A glycine has no side chain to offer, yet one sits in the middle of this site on a DUF3842 family protein from Sporolactobacillus. It lies in a strand flanked by helices, where its backbone is available for hydrogen bonding. The starting design is a 75-residue minibinder.

Target sequence: MKIAVMDGQGAGLGQTLIKKMRQNLPGDWIIIALGTNTCGTSKMVRSGATIGMSGEKAFCAFCRREAIDCIIAPIGILQPGSIHGEITESMTHAFTQLSCKKYILPVHHPKLLIPCTADIPIKQFIDDIITDLKKVCS

Starting binder sequence: MEIFLKDEGILFHVITDDNEDIFREMAKISKELAKEVIEKDPKDGEIIKVTSKKGNTYNFKVKREGDTVILELVN

Co-folded model of the target and the binder:
Amino acid sequence: MKIAVMDGQGAGLGQTLIKKMRQNLPGDWIIIALGTNTCGTSKMVRSGATIGMSGEKAFCAFCRREAIDCIIAPIGILQPGSIHGEITESMTHAFTQLSCKKYILPVHHPKLLIPCTADIPIKQFIDDIITDLKKVCS
Amino acid sequence: MEIFLKDEGILFHVITDDNEDIFREMAKISKELAKEVIEKDPKDGEIIKVTSKKGNTYNFKVKREGDTVILELVN
């Protein structure tokens, strides 16, 4: 299994997700960290990602060239200008062109509002993703 | 492009051109990178050479920052 985890800023969400993936999923699964910056990317690798690459160019190139089983990203990836301007049009386009399964974490976003998700702890979204990944691995 | 990987307790920060193929290679050679750094204990500015299982050779200029080893590709 080859899973990409995208996050922005300090990648606190991505770090938590990767730690839980390593605790609950087979240790030989490949986890690729795709951060918007070097700080968050390095933290995701320290948290257990197999390898990481940072920045817009790296993200877009990865999406174009790599075959992966799924990608996990915060909802901001769907809207250019999100995550304090870190998400570009090229990144959103590259993400949407991926043919793999996409897990969207419905974290707070000022313009992309998903009813019934605002009061759900982020831990619950992560746990649900991990549970679903366990079903897909056969 | 900036690539991060960890092996043998060492965090590597690889700085390279926008060569997307090197990402796949770096994922496969993390143990060789760690071995070379541990065995040679290179000083800042020294160049280490790492050969992939396919026979591709990579020359890195080394710099240490805390627990991070920075590897700048100089091919």

The binder's first strand pairs with that target strand at Gly52 and Ser54, while its first helix lies against the target's Met53, Phe62 and Arg65. None of these binders has been made or assayed, so every structure and binding effect is a prediction. Each step mutates the running best, initially the starting design, and is judged against it.

## Step 1: Phe4Asp and Asp67Ala

The binder's Phe4, in the first strand, rests on the target's Thr38, Thr41, Ser42 and Val45 and makes the backbone hydrogen bond to Gly52. Asp67, in a binder loop, forms a salt bridge with target Arg46.

The pair is predicted to be very harmful and is dropped. No reliable bound arrangement emerges, so new contacts cannot be described. Placing a carboxylate where a ring was sheltered is probably costly, and alanine cannot keep the salt bridge.

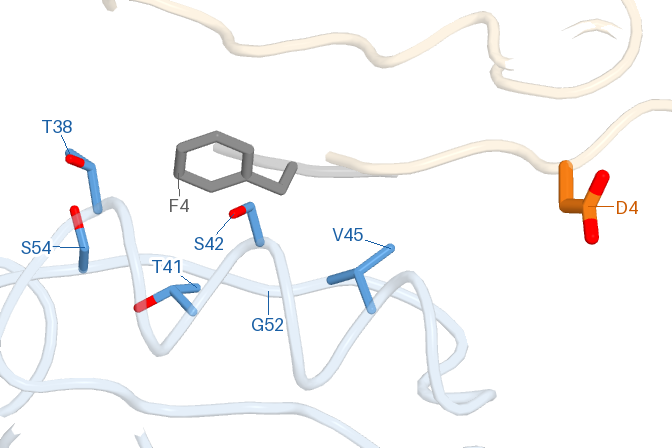
Phe4Asp, laid onto the earlier pose, with the old side chain gray, the new one orange and target residues, including Thr38, Val45 and Gly52, blue. Each close-up shows one of several predicted models, with close polar atoms joined by dashes; only those that persist from model to model count as bonds in the text.

## Step 2: Phe4Trp and Glu20Asn

A larger ring replaces the binder's Phe4 on the Thr38–Val45 patch. Glu20, in the binder's first helix, lies against target Ala61 and pairs with Arg65.

This variant underperforms badly in silico. Trp4 keeps the Gly52 bond but leaves Thr38, Asn20 only grazes its partners, and the binder's Glu2 loses its backbone bond to Ser54. The extra bulk may disturb strand pairing, though the missing charge could matter as much.

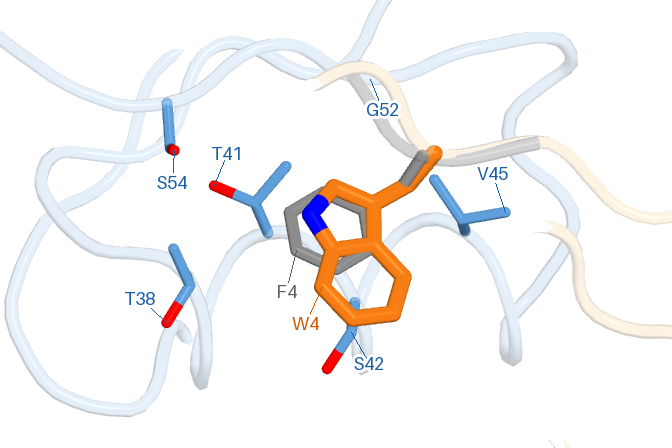
Phe4Trp beside target Thr38, Thr41, Ser42, Val45, Gly52 and Ser54.

## Step 3: Phe4Tyr and Leu11Ile

The ring on the Thr38–Val45 patch gains a hydroxyl. Leu11, in the binder's second strand, touches target Val45 and Arg46 before the change.

The result is a large predicted loss. Tyr4 retains the phenylalanine's contacts, but Ile11 no longer reaches Val45 and the Ser54 bond disappears, despite a new contact between binder Leu5 and target Ile51. Either the hydroxyl or the altered branching could shift the strands.

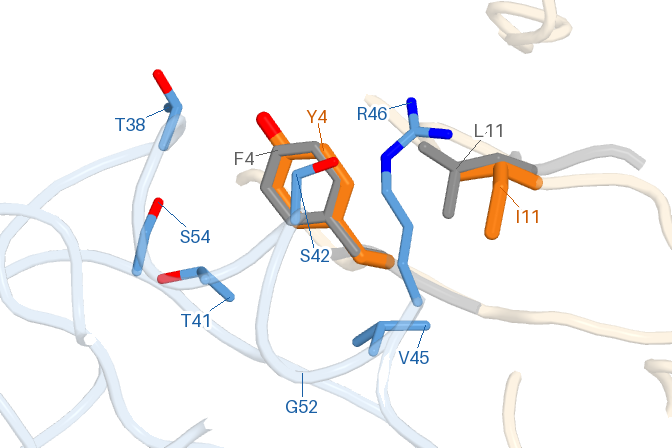
Phe4Tyr and Leu11Ile with target Thr38, Ser42, Val45, Arg46 and Ser54.

## Step 4: Leu11Phe and Phe23Tyr

The binder's Leu11 covers target Val45 and Arg46. Phe23, in its first helix, sits on the target's nonpolar Ile51, Met53 and Phe62.

Together the mutations are predicted to be harmless, but with no advantage they are not kept. Phe11 holds both contacts and adds Ser42, while Tyr23 gives up Ile51 and hydrogen-bonds to Glu66. Both positions seem able to house a ring, and the hydroxyl finds a polar partner.

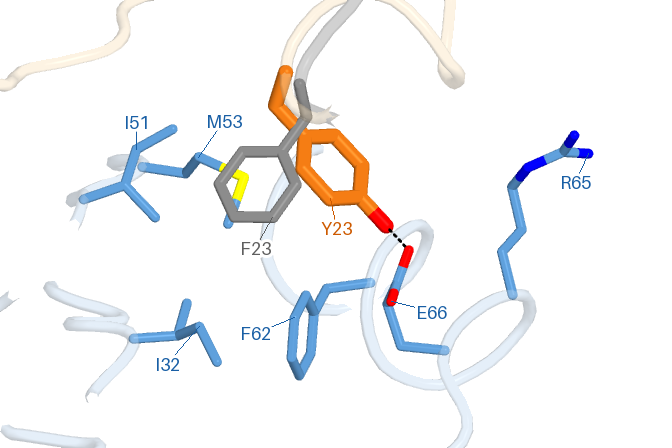
Phe23Tyr among target Ile51, Met53, Phe62, Arg65 and Glu66.

## Step 5: Glu2His and Lys6Glu

Both positions are in the binder's first strand. Glu2 touches target Thr38 and bonds to the Ser54 backbone, while Lys6 only brushes Val45 and Arg46.

The variant outperforms the starting design in silico and becomes the running best. His2 preserves the old contacts, and Glu6 forms a salt bridge with Arg46. Turning a like charge into an opposite one plausibly helps, although the histidine's share is unknown.

Elsewhere, binder Asp18 meets target Lys57, Phe23 moves from Ile51 toward Ala61, and Thr68 loses a hydrogen bond to Arg46. In this model, binder Glu20 pairs with Arg64.

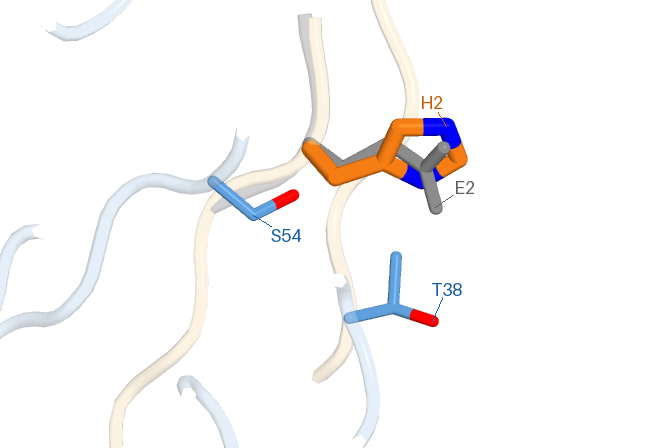
Glu2His next to target Thr38 and Ser54.

## Step 6: Glu6Ala and Leu11Ala

Two binder side chains shrink to methyl groups: Glu6, which pairs with target Arg46, and Leu11, which now rests on Val45.

A large predicted loss follows. Neither alanine makes much contact, and binder His2 comes away from Thr38 and Ser54. Several binder residues gain contact with Ile51, apparently too little to repay uncovering Val45 and Arg46.

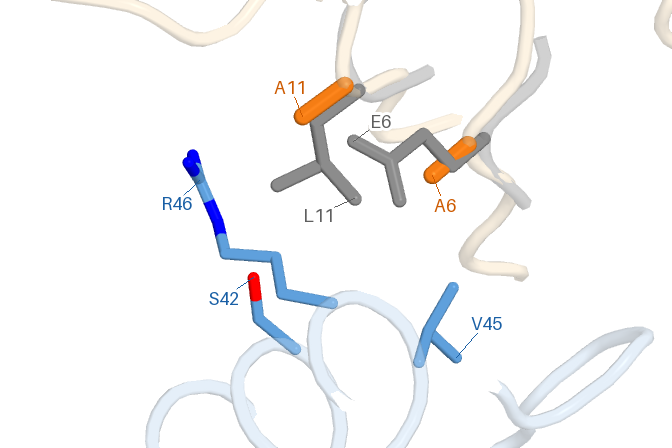
Leu11Ala and Glu6Ala near target Ser42, Val45 and Arg46.

## Step 7: Ile3Lys and Glu6Gln

In the binder's first strand, Ile3 lies against target Ile51, and Glu6 supplies a negative charge to Arg46.

The combination is predicted to be strongly harmful. Lys3 touches Met53 instead of Ile51, neutral Gln6 only skims the surface, and binder Glu20 loses Ala61 and Arg64. A charged lysine probably suits this nonpolar stretch poorly, but its effect cannot be separated from the lost salt bridges.

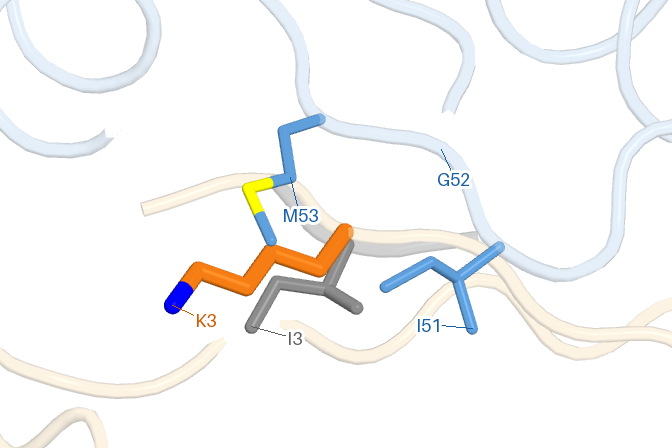
Ile3Lys alongside target Ile51, Gly52 and Met53.

## Step 8: Leu5Tyr and Glu20Lys

The binder's Leu5, in the first strand, has only glancing contact with target Val45 and Thr50. Glu20 touches Ala61 and pairs with Arg64.

This design underperforms in silico. Tyr5 gains Ile51, but Lys20 hardly reaches Arg65, and the binder's Asp18 and Phe23 lose Lys57 and Ala61, respectively. A positive charge facing the target's arginines is a likely cause.

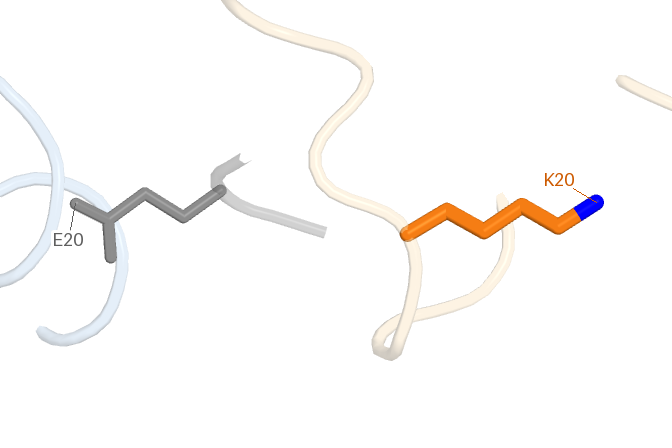
Glu20Lys, with the old binder laid onto the new pose and no target residue near enough to draw.

## Step 9: Leu5Phe and Glu6Leu

A ring replaces the binder's Leu5 at the fringe of target Val45 and Thr50. Leucine replaces Glu6, the partner of Arg46.

The predicted effect is about neutral, and the running best stands. Both new side chains touch the target only lightly, and the Glu6 salt bridge is gone. Binder Met1 gains Met53, and Phe23 trades Ala61 for Ile32 and Ile51. This nonpolar packing may compensate, so the bridge appears replaceable.

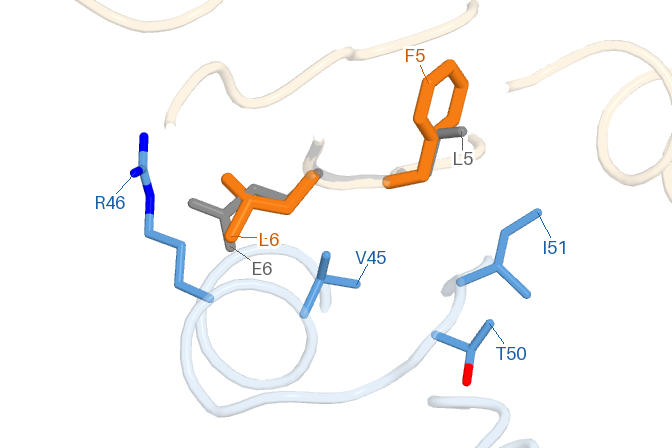
Leu5Phe and Glu6Leu near target Val45, Arg46, Thr50 and Ile51.

## Step 10: Phe23Leu and Thr68Tyr

The binder's Phe23 spans target Met53, Ala61, Phe62 and Glu66. Thr68, in its fifth strand, is just within reach of Arg46.

In silico, the variant falls far below the running best. Leu23 retains none of the ring's partners and touches Ile51 instead. Tyr68 leans on Arg46, which loses its bridge to binder Glu6. Leucine may be too small for its site, and tyrosine may crowd the arginine.

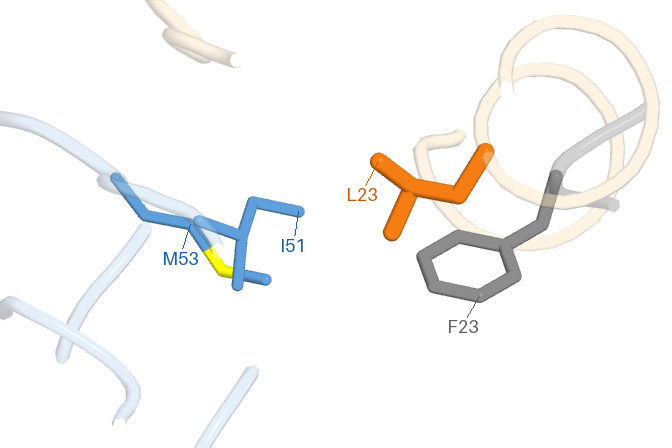
Phe23Leu with target Ile51 and Met53, the old binder laid onto the new pose.

## Step 11: Phe4Trp and Asp21Val

Tryptophan again replaces the binder's Phe4 on the Thr38–Val45 patch. Asp21, in the first helix, forms a salt bridge with target Arg65.

The predicted loss is large. Trp4 keeps the ring's contacts and the Gly52 bond, but Val21 has no lasting contact, and binder Asp18 and Glu20 slip off Lys57 and Ala61. Removing the acid may loosen the helix, though tryptophan could also contribute.

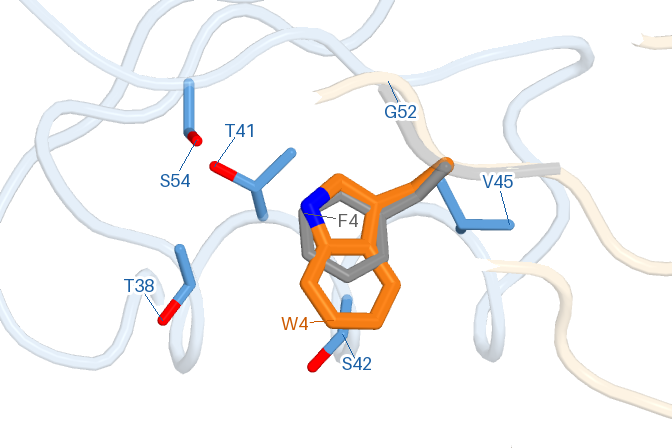
Phe4Trp against target Thr38, Thr41, Ser42, Val45 and Gly52.

## Step 12: His2Val and Glu20Arg

The binder's His2 touches target Thr38 and bonds to the Ser54 backbone. Glu20 lies by Ala61, paired with Arg64.

These mutations are predicted to do severe harm. Val2 loses the Ser54 bond, and Arg20 lies against the like-charged Arg65. Binder Phe4 extends to Met53 and Ser54, while the Glu6–Arg46 and Leu11–Val45 contacts vanish. Weaker strand pairing and charge repulsion could both underlie this shift.

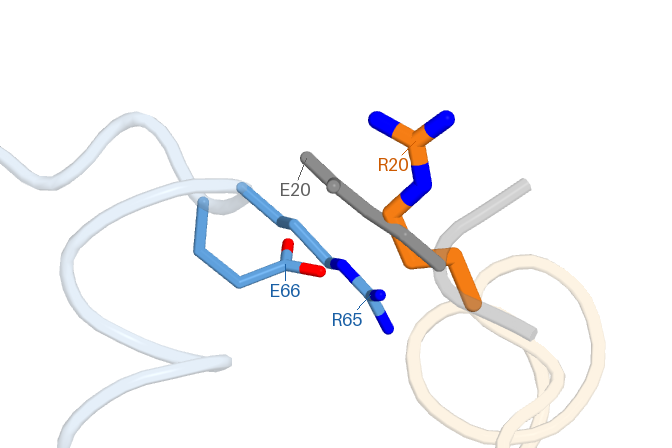
Glu20Arg near target Arg65 and Glu66, with the old binder laid onto the new pose.

## Step 13: Leu11Asp and Arg24Glu

The binder's Leu11 covers target Val45. Arg24, in the first helix, hydrogen-bonds to the backbone of target Arg65 and pairs with Glu66.

The variant underperforms by a wide margin in silico. Asp11 leaves Val45 and forms a bridge with Arg46, but binder Glu6 and Asp67 lose theirs, suggesting competition among the acids. Glu24 makes no stable contact, perhaps because Glu66 repels it.

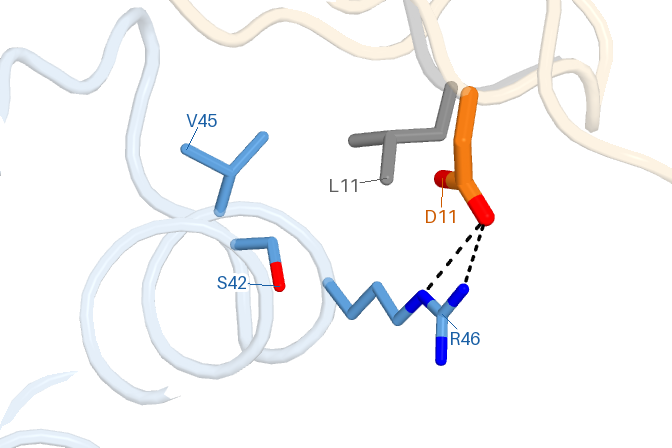
Leu11Asp beside target Ser42, Val45 and Arg46.

## Step 14: Phe4Tyr and Phe23Ser

Two binder rings change: Phe4 on the target's Thr38–Val45 patch, and Phe23 on Met53, Ala61, Phe62 and Glu66.

The outcome is a heavy predicted loss. Tyr4 keeps its contacts, whereas Ser23 scarcely touches the target. Binder Asp21 and Arg24 lose their bonds to Arg65, leaving the two arginines close together, and Leu11 leaves Val45. Serine probably cannot support the helix as a ring does, although tyrosine's part is unresolved.

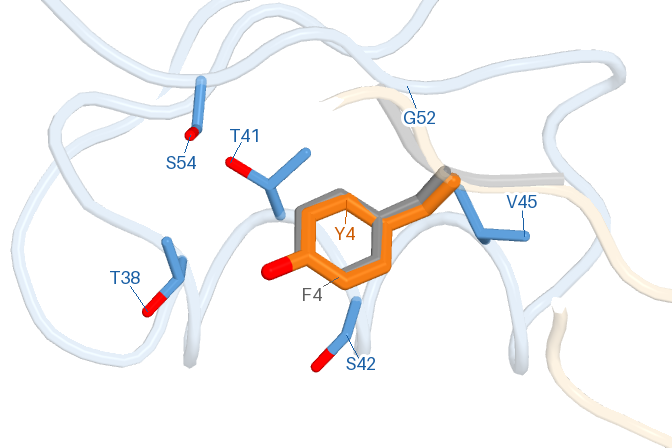
Phe4Tyr with target Thr38, Thr41, Ser42, Val45 and Gly52.

## Step 15: Ile3Val and Arg24Phe

The binder's Ile3 rests on target Ile51. Arg24 bonds to the Arg65 backbone and forms a salt bridge with Glu66.

The pair is predicted to be helpful and is carried forward as the running best. Val3 keeps Ile51, while Phe24 spreads across Met53, Ala61, Phe62, Arg65 and Glu66. Binder Phe23 yields Ala61 and Phe62 and takes up Ala58, Met1 reaches Lys57, and Asp18 now pairs with that lysine. Broader nonpolar packing plausibly outweighs the arginine's polar bonds, though neither mutation is tried alone.

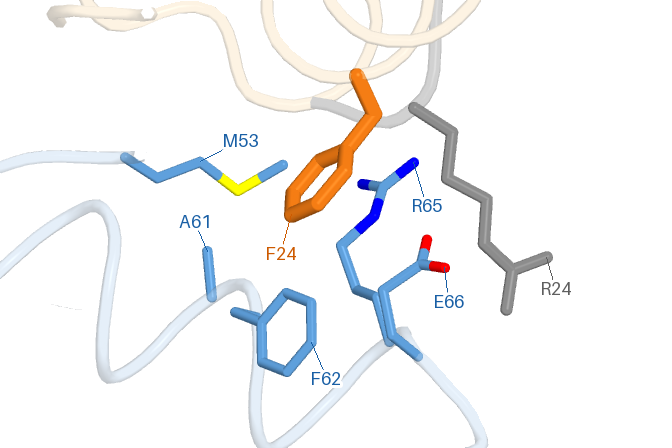
Arg24Phe among target Met53, Ala61, Phe62, Arg65 and Glu66.

## Step 16: Ala27Gly and Asp67Phe

Ala27, in the binder's first helix, lightly touches target Ile51 and Met53. Asp67 still pairs with Arg46.

This variant suffers a large predicted loss and is discarded. Gly27 and Phe67 make only marginal contact with Ile51 and Arg46, respectively. The salt bridge is gone, and glycine may also destabilize the helix, an effect that contacts would not reveal.

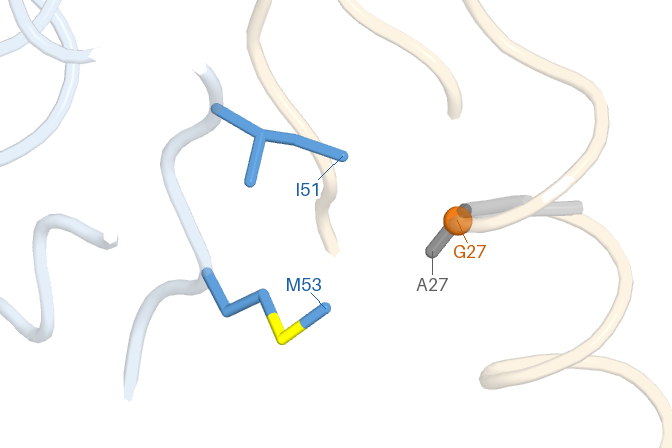
Ala27Gly near target Ile51 and Met53.

## The resulting design

The best design overall comes from step 15 and carries Glu2His, Ile3Val, Lys6Glu and Arg24Phe. It outperforms the starting design in silico, and its interface is predicted with confidence.

Final binder sequence: MHVFLEDEGILFHVITDDNEDIFFEMAKISKELAKEVIEKDPKDGEIIKVTSKKGNTYNFKVKREGDTVILELVN

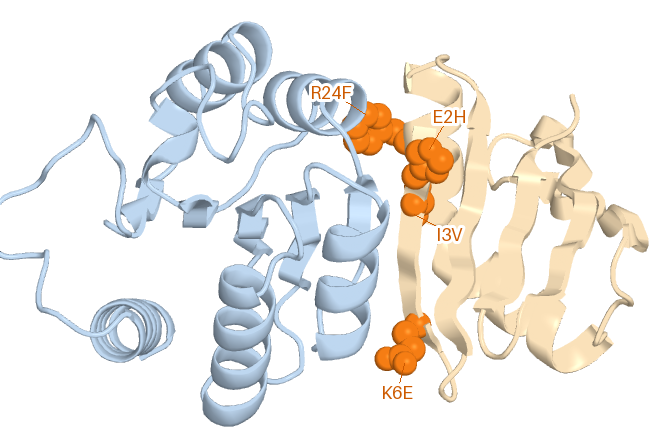
The final complex, with the target pale blue, the binder pale orange and side chains that differ from the start as orange spheres.

## What the target wants

Because mutations come in pairs, preferences at single positions remain inferences. The predictions favor a binder strand paired with target Gly52 and Ser54, with phenylalanine at position 4 on the Thr38–Val45 patch and a branched nonpolar residue at 3 against Ile51. Position 11 suits leucine or phenylalanine over Val45. On the binder helix, rings at 23 and 24 cover the surface around target Met53 and Phe62.

Around this core, the predictions favor acids: binder Asp67 and the more replaceable Glu6 for target Arg46, Asp18 for Lys57, Glu20 for Arg64 and Arg65, and Asp21 for Arg65. They argue against replacing Phe4, shrinking positions 11 or 23, putting charges at 3 or 11, and removing the acids at 20, 21 or 67.